The target is a type II toxin-antitoxin system RelE/ParE family toxin from Atopobiaceae.

Target sequence: MELVWSPVAVDELNAGADCIESELASPMAARRLVDSVVEKAQLFADALGAGMALRTLNGVDTGYRYMLSGNWMVFLKRYNGRALVVRVLCAKSDYMKTLFGEASG

Starting binder sequence: SEAALEFFDFEDLSPEVQREIKSFTPEERRKAARKVRRAMRKLAGGGGEEDFEDLNFNLEELSPEAQQLLGLLAFMQILLQEQ

Co-folded model of the target and the binder:
Amino acid sequence: MELVWSPVAVDELNAGADCIESELASPMAARRLVDSVVEKAQLFADALGAGMALRTLNGVDTGYRYMLSGNWMVFLKRYNGRALVVRVLCAKSDYMKTLFGEASG
Amino acid sequence: SEAALEFFDFEDLSPEVQREIKSFTPEERRKAARKVRRAMRKLAGGGGEEDFEDLNFNLEELSPEAQQLLGLLAFMQILLQEQ
């Protein structure tokens, strides 16, 4: 199955790679992030049962799949016979920190 | 077009899924988030207050239940913020 990346997902992957390279002074760590996410996404495209079904609290299938890669989350779905990477999120991003630490407001 | 490739669009979810998302209350979301956060801290070495930025952990090591909750919480956060 062909693998397609949403523009937002590409931006998110690049931003995460830039952050790792800049903050850790480590081009190798940034490269490992990109390689790992791309490999996981390709696995989803190659294997129809790969990734976890994203379900509601009561177990209803949303139609989306997700995969974890280190401290990263990759959200995917099938679209027109293709595997679409919709979003790429880091567990330590401000987005996730708001979810877990500061979402009580 | 490009717009079809970018979205978690609430309106494209089935009516059953829409009802399920709406019924997941802020209180229930907070409880689920606390459970996942605690599980993530255990991966990081047992509960230091260090931020996640210095942590070298693998989310795949979370229990299946914690992984499901994490995925659902992140998905809903995206939907609620981008709508």

All structures and binding outcomes here are computed predictions, and none comes from an experiment.

The first mutant carries Arg29Phe in binder helix 3 and Gly71Leu in helix 4. Arg29 has no stable contact, and Gly71 only grazes target Leu54, Met73 and Phe75. Relative to the starting sequence, the pair is predicted to make a better binder. Phe29 rests on target Leu99, and Leu71 on target Tyr66, Met73 and Phe75. Both probably bury nonpolar surface, though their shares cannot be separated. This mutant becomes the parent sequence, the best design so far, on which further substitutions are made.

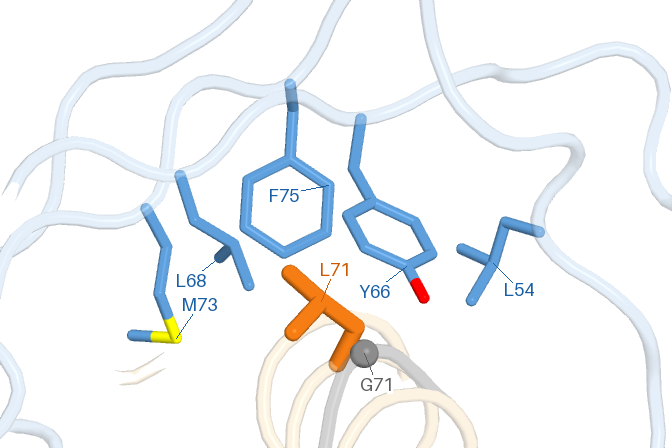
Gly71Leu, with the old residue in gray, the new in orange, and target Leu54, Tyr66, Leu68, Met73 and Phe75 in blue. Dashes in these pictures mark polar contacts in a single prediction; some don't hold up in repeat predictions, and the text doesn't count them.

Phe29Tyr, Leu59Met and Leu72Met alter the binder's contact with target Leu99, a loop leucine on target Leu68, Asn71 and Ala91, and a helix 4 leucine on target Thr56 and Leu57. Applied to the parent sequence, they are predicted to be binding-neutral. Tyr29 keeps its partner, Met59 retains a backbone hydrogen bond to target Gly70 while reaching Trp72 and Met73, and Met72 trades target Leu57 for Leu54. Similar side chains seem to do similar work, and the parent stays.

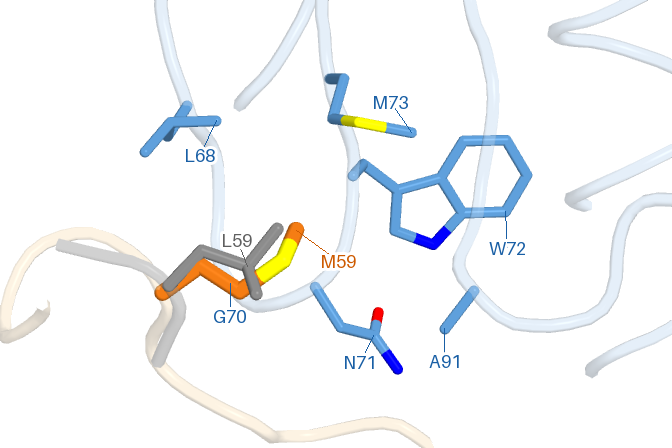
Leu59Met beside target Leu68, Gly70, Asn71, Trp72, Met73 and Ala91.

Phe7Glu replaces a helix 1 ring lying on target Val4, Trp5, Ser6 and Leu84, and Val17Tyr replaces a helix 2 valine against target Thr56, Val60 and Thr62. What they produce in the model is weaker binding, so neither is kept. Glu7 retains only a backbone hydrogen bond to target Tyr64, and Tyr17 loses target Val60. Either the lost ring or a poor fit of tyrosine in the valine's place could be responsible.

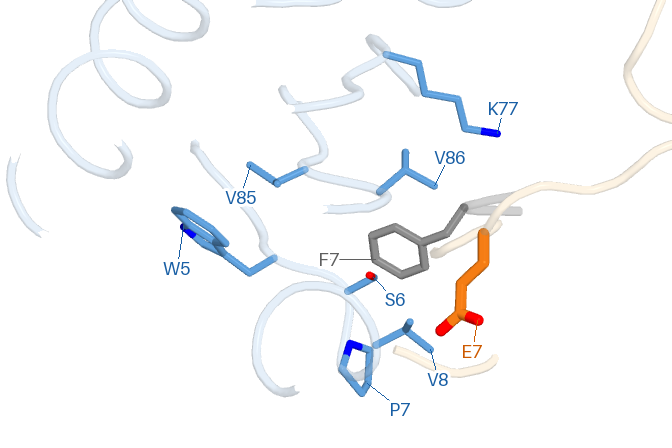
Phe7Glu near target Trp5, Ser6, Pro7, Lys77 and Val86.

Phe8Met changes a loop residue on target Tyr64 and Val86, and Leu70Arg a helix 4 residue on target Met73. With both made, the binder is expected to bind about equally well. Met8 adds target Phe75, while Arg70 reaches target Met96 and hydrogen-bonds to the Ala91 backbone. Contacts with target Leu99 and Phe100 lapse elsewhere, perhaps offsetting these gains. The parent is retained.

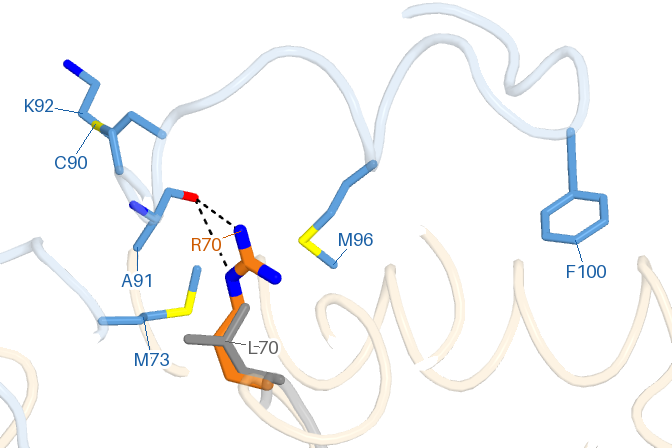
Leu70Arg with target Met73, Ala91, Met96 and Phe100.

Leu70Thr, Leu72Gln and Leu73Val replace helix 4 leucines that touch target Met73, the Thr56–Leu57 pair and Leu99, respectively. The result is a predicted equivalent of the parent sequence, and is not adopted. Thr70 makes little contact, Gln72 hydrogen-bonds to the backbone of target Arg55 and Thr56, and Val73 touches target Leu99 and Phe100. The exposed backbone of that target loop may be what accommodates a polar residue at 72.

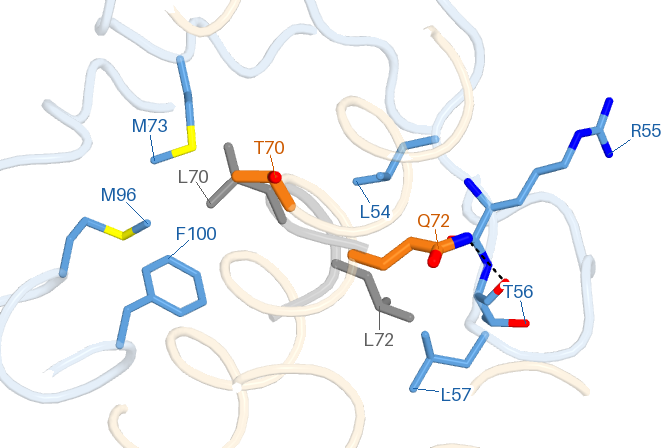
Leu72Gln and Leu70Thr with target Arg55, Thr56, Leu57, Met73 and Phe100.

Glu6Gln and Glu16Asp come next. In helix 1, Glu6 touches target Tyr79 and hydrogen-bonds through its backbone to Lys77, while Glu16 in helix 2 leans on target Val60. Together the substitutions are binding-neutral in the prediction, and the parent stands. Both new residues make only glancing contact, which suggests that the original contacts contribute little.

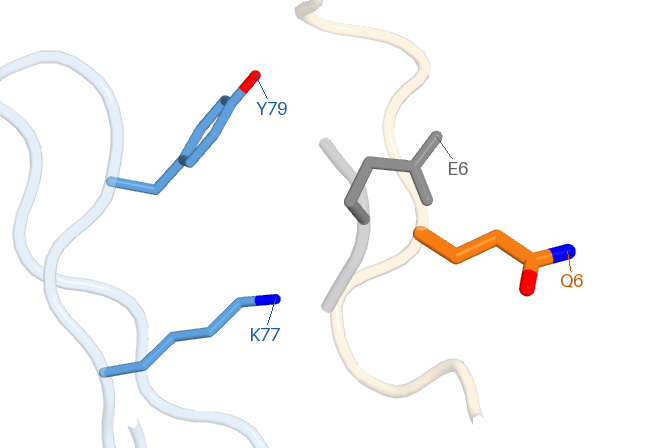
Glu6Gln near target Lys77 and Tyr79.

Glu16Gln, again at target Val60, is combined with Gln68Asn and Ala74Ile in helix 4. Gln68 hydrogen-bonds to the backbone of target Ala53 and Arg55, and Ala74 faces target Met73, Phe75 and Met96. The three produce tighter predicted binding and give the new parent sequence. Gln16 stays on target Val60, while Asn68 keeps the bond to target Arg55 and gains one from its own backbone to Tyr66. Ile74 holds the alanine's partners and adds target Tyr95. Fuller occupation of this hydrophobic site is a plausible reason, but no mutant isolates it.

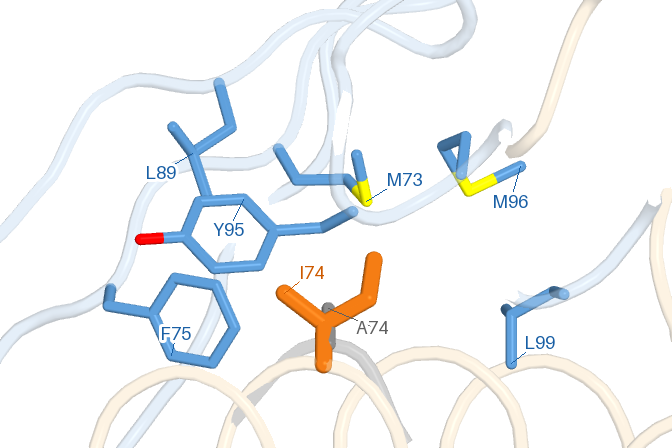
Ala74Ile among target Met73, Phe75, Leu89, Tyr95, Met96 and Leu99.

Arg37Leu in helix 3 and Phe52Trp in a loop both alter residues on target Phe100, with Arg37 also hydrogen-bonding to the target's Leu99 backbone. They are joined by Gln77Met in helix 4, where the glutamine hydrogen-bonds to target Tyr95 and Thr98. If these are made, the binder should bind about as well as before, by prediction. Trp52 spreads onto target Lys92, Met96 and Lys97, while Leu37 and Met77 keep some packing but lose the hydrogen bonds. The changes may cancel, and none is carried forward.

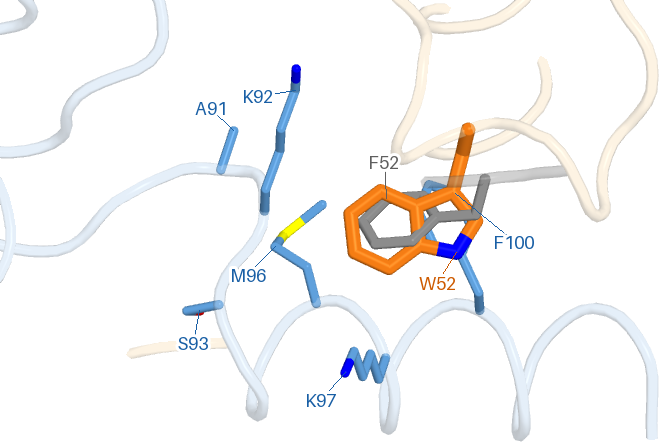
Phe52Trp beside target Lys92, Met96, Lys97 and Phe100.

Phe7Asn removes the ring from the target's N-terminal residues, and Glu82Asp shortens a helix 4 side chain salt-bridged to target Arg87. Relative to the parent sequence, the modelled binder is equivalent, so the parent stays. Asp82 has no lasting contact, but Asn7 now hydrogen-bonds to target Arg87. The ring and the salt bridge both appear dispensable, which points toward Val17Tyr as the earlier liability.

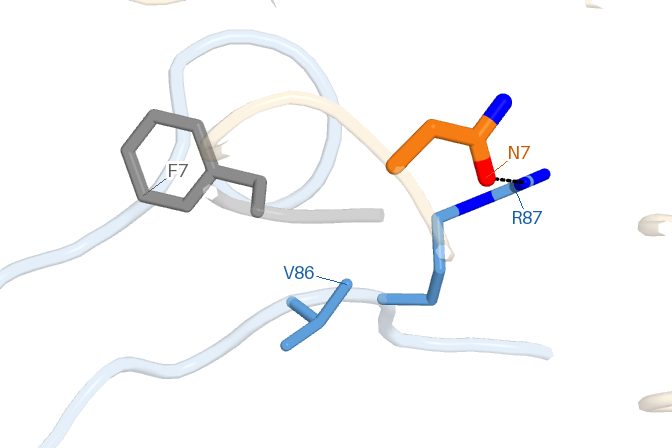
Phe7Asn near target Val86 and Arg87, with the old binder overlaid on the new pose.

Val17Gly removes the side chain against target Thr56, Val60 and Thr62. Phe75Tyr adds a hydroxyl to the binder's helix 4 ring, which sits among target Leu54, Thr62, Tyr64 and Phe75. The pair is predicted to disfavor binding and is dropped. Gly17 scarcely reaches target Val60, and Tyr75 keeps only target Leu54 and Tyr64. Position 17 may need a medium-sized side chain, since mutants with larger and smaller ones both fare worse, although burying a hydroxyl could also cost here.

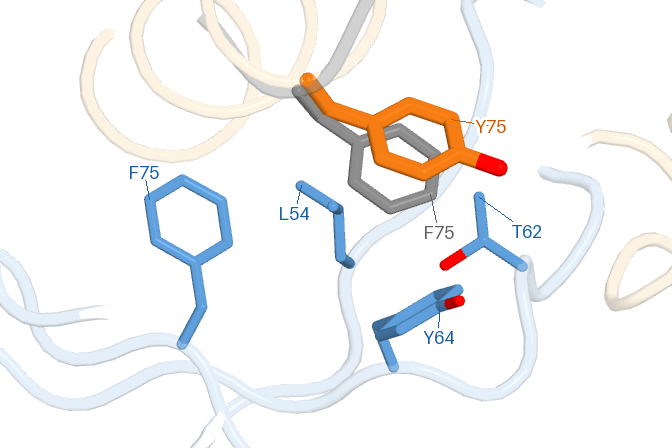
Phe75Tyr among target Leu54, Thr62, Tyr64 and Phe75.

Phe29Asn, Leu70Tyr and Leu71Ala act where the binder meets target Leu99, the Met73–Met96 pair, and the Tyr66–Met73–Phe75 patch, respectively. They yield weaker computed binding, leaving the parent in place. Asn29 loses its contact, while Tyr70 and Ala71 keep the same neighbors. Alanine presumably fills less of the patch than leucine, and both sites that gained hydrophobic bulk in the first mutant have now given much of it up.

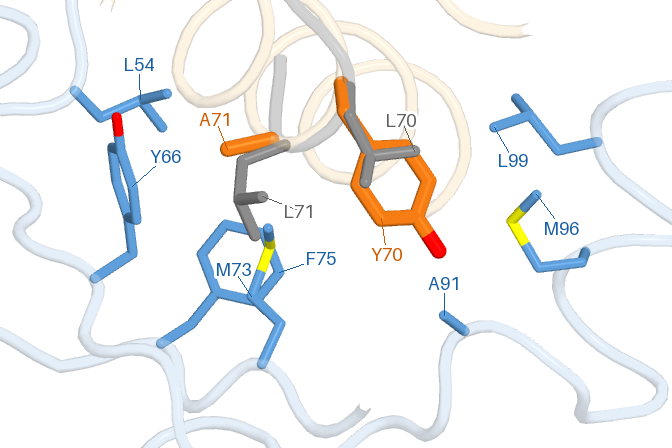
Leu71Ala and Leu70Tyr with target Tyr66, Met73, Phe75 and Met96.

Leu5Ala changes a helix 1 residue with no stable contact, Asn58Asp a loop residue that brushes target Gly70, and Gln81Glu a helix 4 residue hydrogen-bonded to target Tyr95. With these made, the binder is expected to bind equally well, and the parent is kept. Ala5 remains free, Asp58 settles against target Gly70, and Glu81 preserves the hydrogen bond, probably because either side chain can accept one from tyrosine.

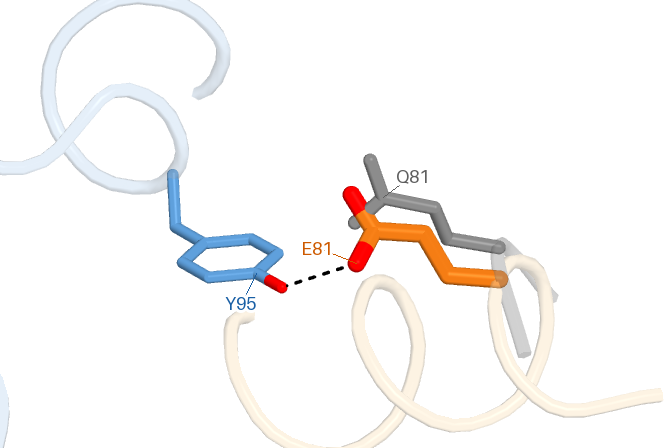
Gln81Glu beside target Tyr95.

Leu72Tyr and Gln77Met replace the helix 4 residues on target Thr56 and Leu57 and on target Tyr95 and Thr98. They make a binder predicted to match the parent sequence, which they do not replace. Tyr72 keeps both partners, and Met77 exchanges its hydrogen bonds for added contact with target Leu99. Both positions seem to accept polar or nonpolar packing.

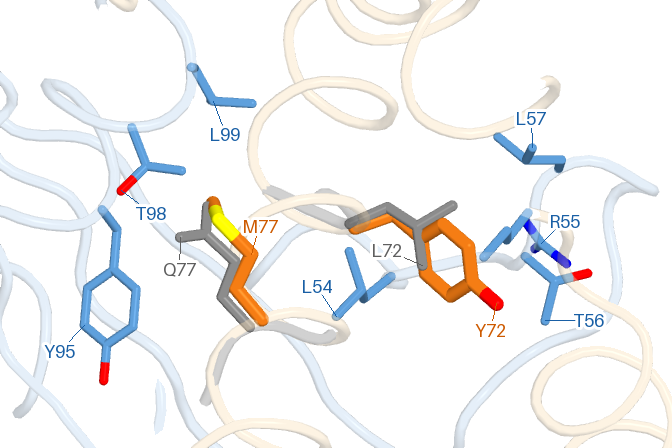
Leu72Tyr and Gln77Met with target Thr56, Leu57, Tyr95, Thr98 and Leu99.

Gln67Glu, Leu71Ala and Gln77Tyr all lie in helix 4. Gln67 rests on target Tyr66 and Leu68, Leu71 on target Tyr66, Met73 and Phe75, and Gln77 bonds to target Tyr95 and Thr98. Applied to the parent sequence, the set disfavors binding in the model and is discarded. Glu67 and Ala71 keep their neighbors, and Tyr77 packs much as methionine does, without hydrogen bonds. The contacts alone do not explain the decline, but Leu71Ala is common to two poorer mutants, suggesting that volume matters there.

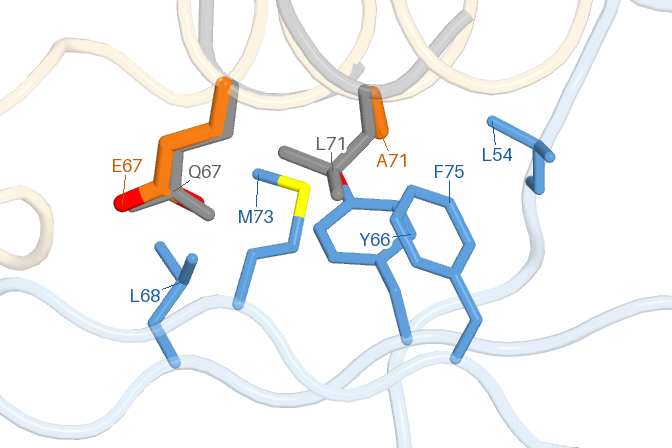
Leu71Ala and Gln67Glu with target Tyr66, Leu68, Met73 and Phe75.

Phe7Gln, Phe8Ile and Phe52Trp replace binder rings on the target's N-terminal residues, on its Tyr64 and Val86, and on its Phe100, respectively. Predicted binding is essentially unaltered, and the parent remains. Gln7 keeps only the backbone bond to target Tyr64, Ile8 adds target Phe75 and Arg87, and Trp52 again extends to target Lys92, Met96 and Lys97. Position 8 seems to accept aliphatic as well as aromatic side chains, and the broader reach of tryptophan again brings no evident gain.

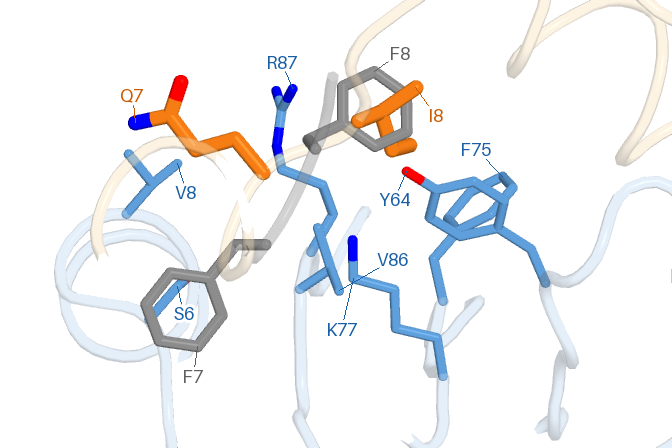
Phe7Gln and Phe8Ile near target Ser6, Tyr64, Phe75, Val86 and Arg87.

Phe7Gln and Gln77Met, which remove the helix 1 ring and the bonds to target Tyr95 and Thr98, are combined with Phe57Leu, in a loop that skims target Gly70 and Asn71. The binder is predicted to bind equally well with them, and they are not kept. Gln7 makes little contact, Leu57 forms a backbone hydrogen bond with target Asn71, and Met77 again reaches target Leu99. None of the three original side chains appears essential.

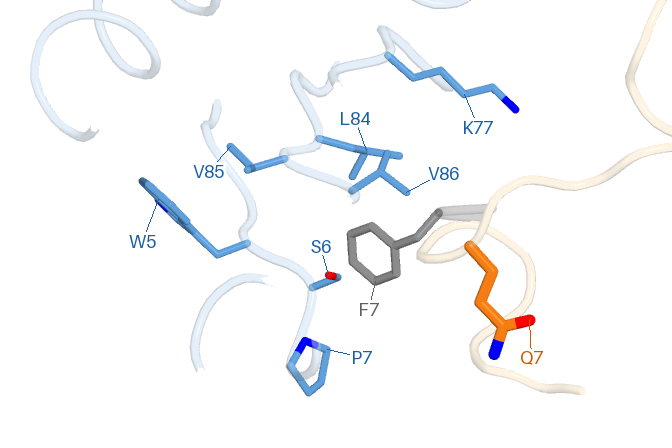
Phe7Gln near target Trp5, Ser6, Pro7, Leu84 and Val86.

The best design overall carries Glu16Gln, Arg29Phe, Gln68Asn, Gly71Leu and Ala74Ile. It is predicted to bind better than the start, with a confidently modelled interface.

Final binder sequence: SEAALEFFDFEDLSPQVQREIKSFTPEEFRKAARKVRRAMRKLAGGGGEEDFEDLNFNLEELSPEAQNLLLLLIFMQILLQEQ

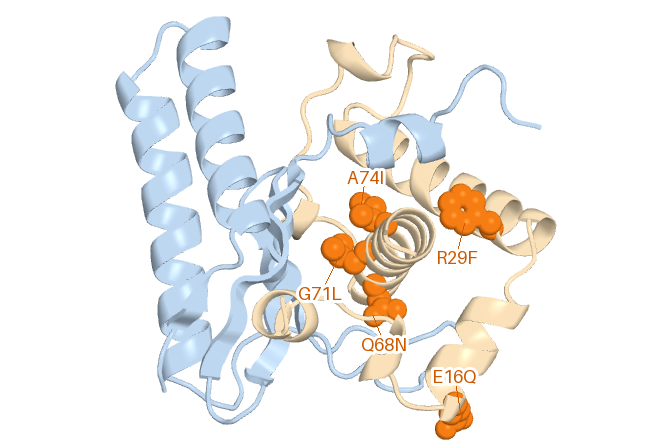
The final complex, with the target in pale blue, the binder in pale orange and the substituted side chains as orange spheres.

The predictions favor a binder whose helix 4 fills the hydrophobic surface around target Tyr66, Met73, Phe75, Tyr95 and Met96, with leucine at binder position 71, isoleucine at 74 and phenylalanine at 75. On either side, they favor valine at 17 against target Thr56, Val60 and Thr62, and an aromatic residue at 29 against target Leu99. Binder Asn68 and the backbone at 59 supply hydrogen bonds to target loops. Binder positions 7, 8, 52, 70, 72 and 77 tolerate several side chains, and extra contacts there bring no clear predicted gain. The choices to avoid are alanine at 71 and glycine or tyrosine at 17, and less certainly asparagine at 29 and tyrosine at 75. Every mutant changes several residues, so these preferences are inferred from combinations.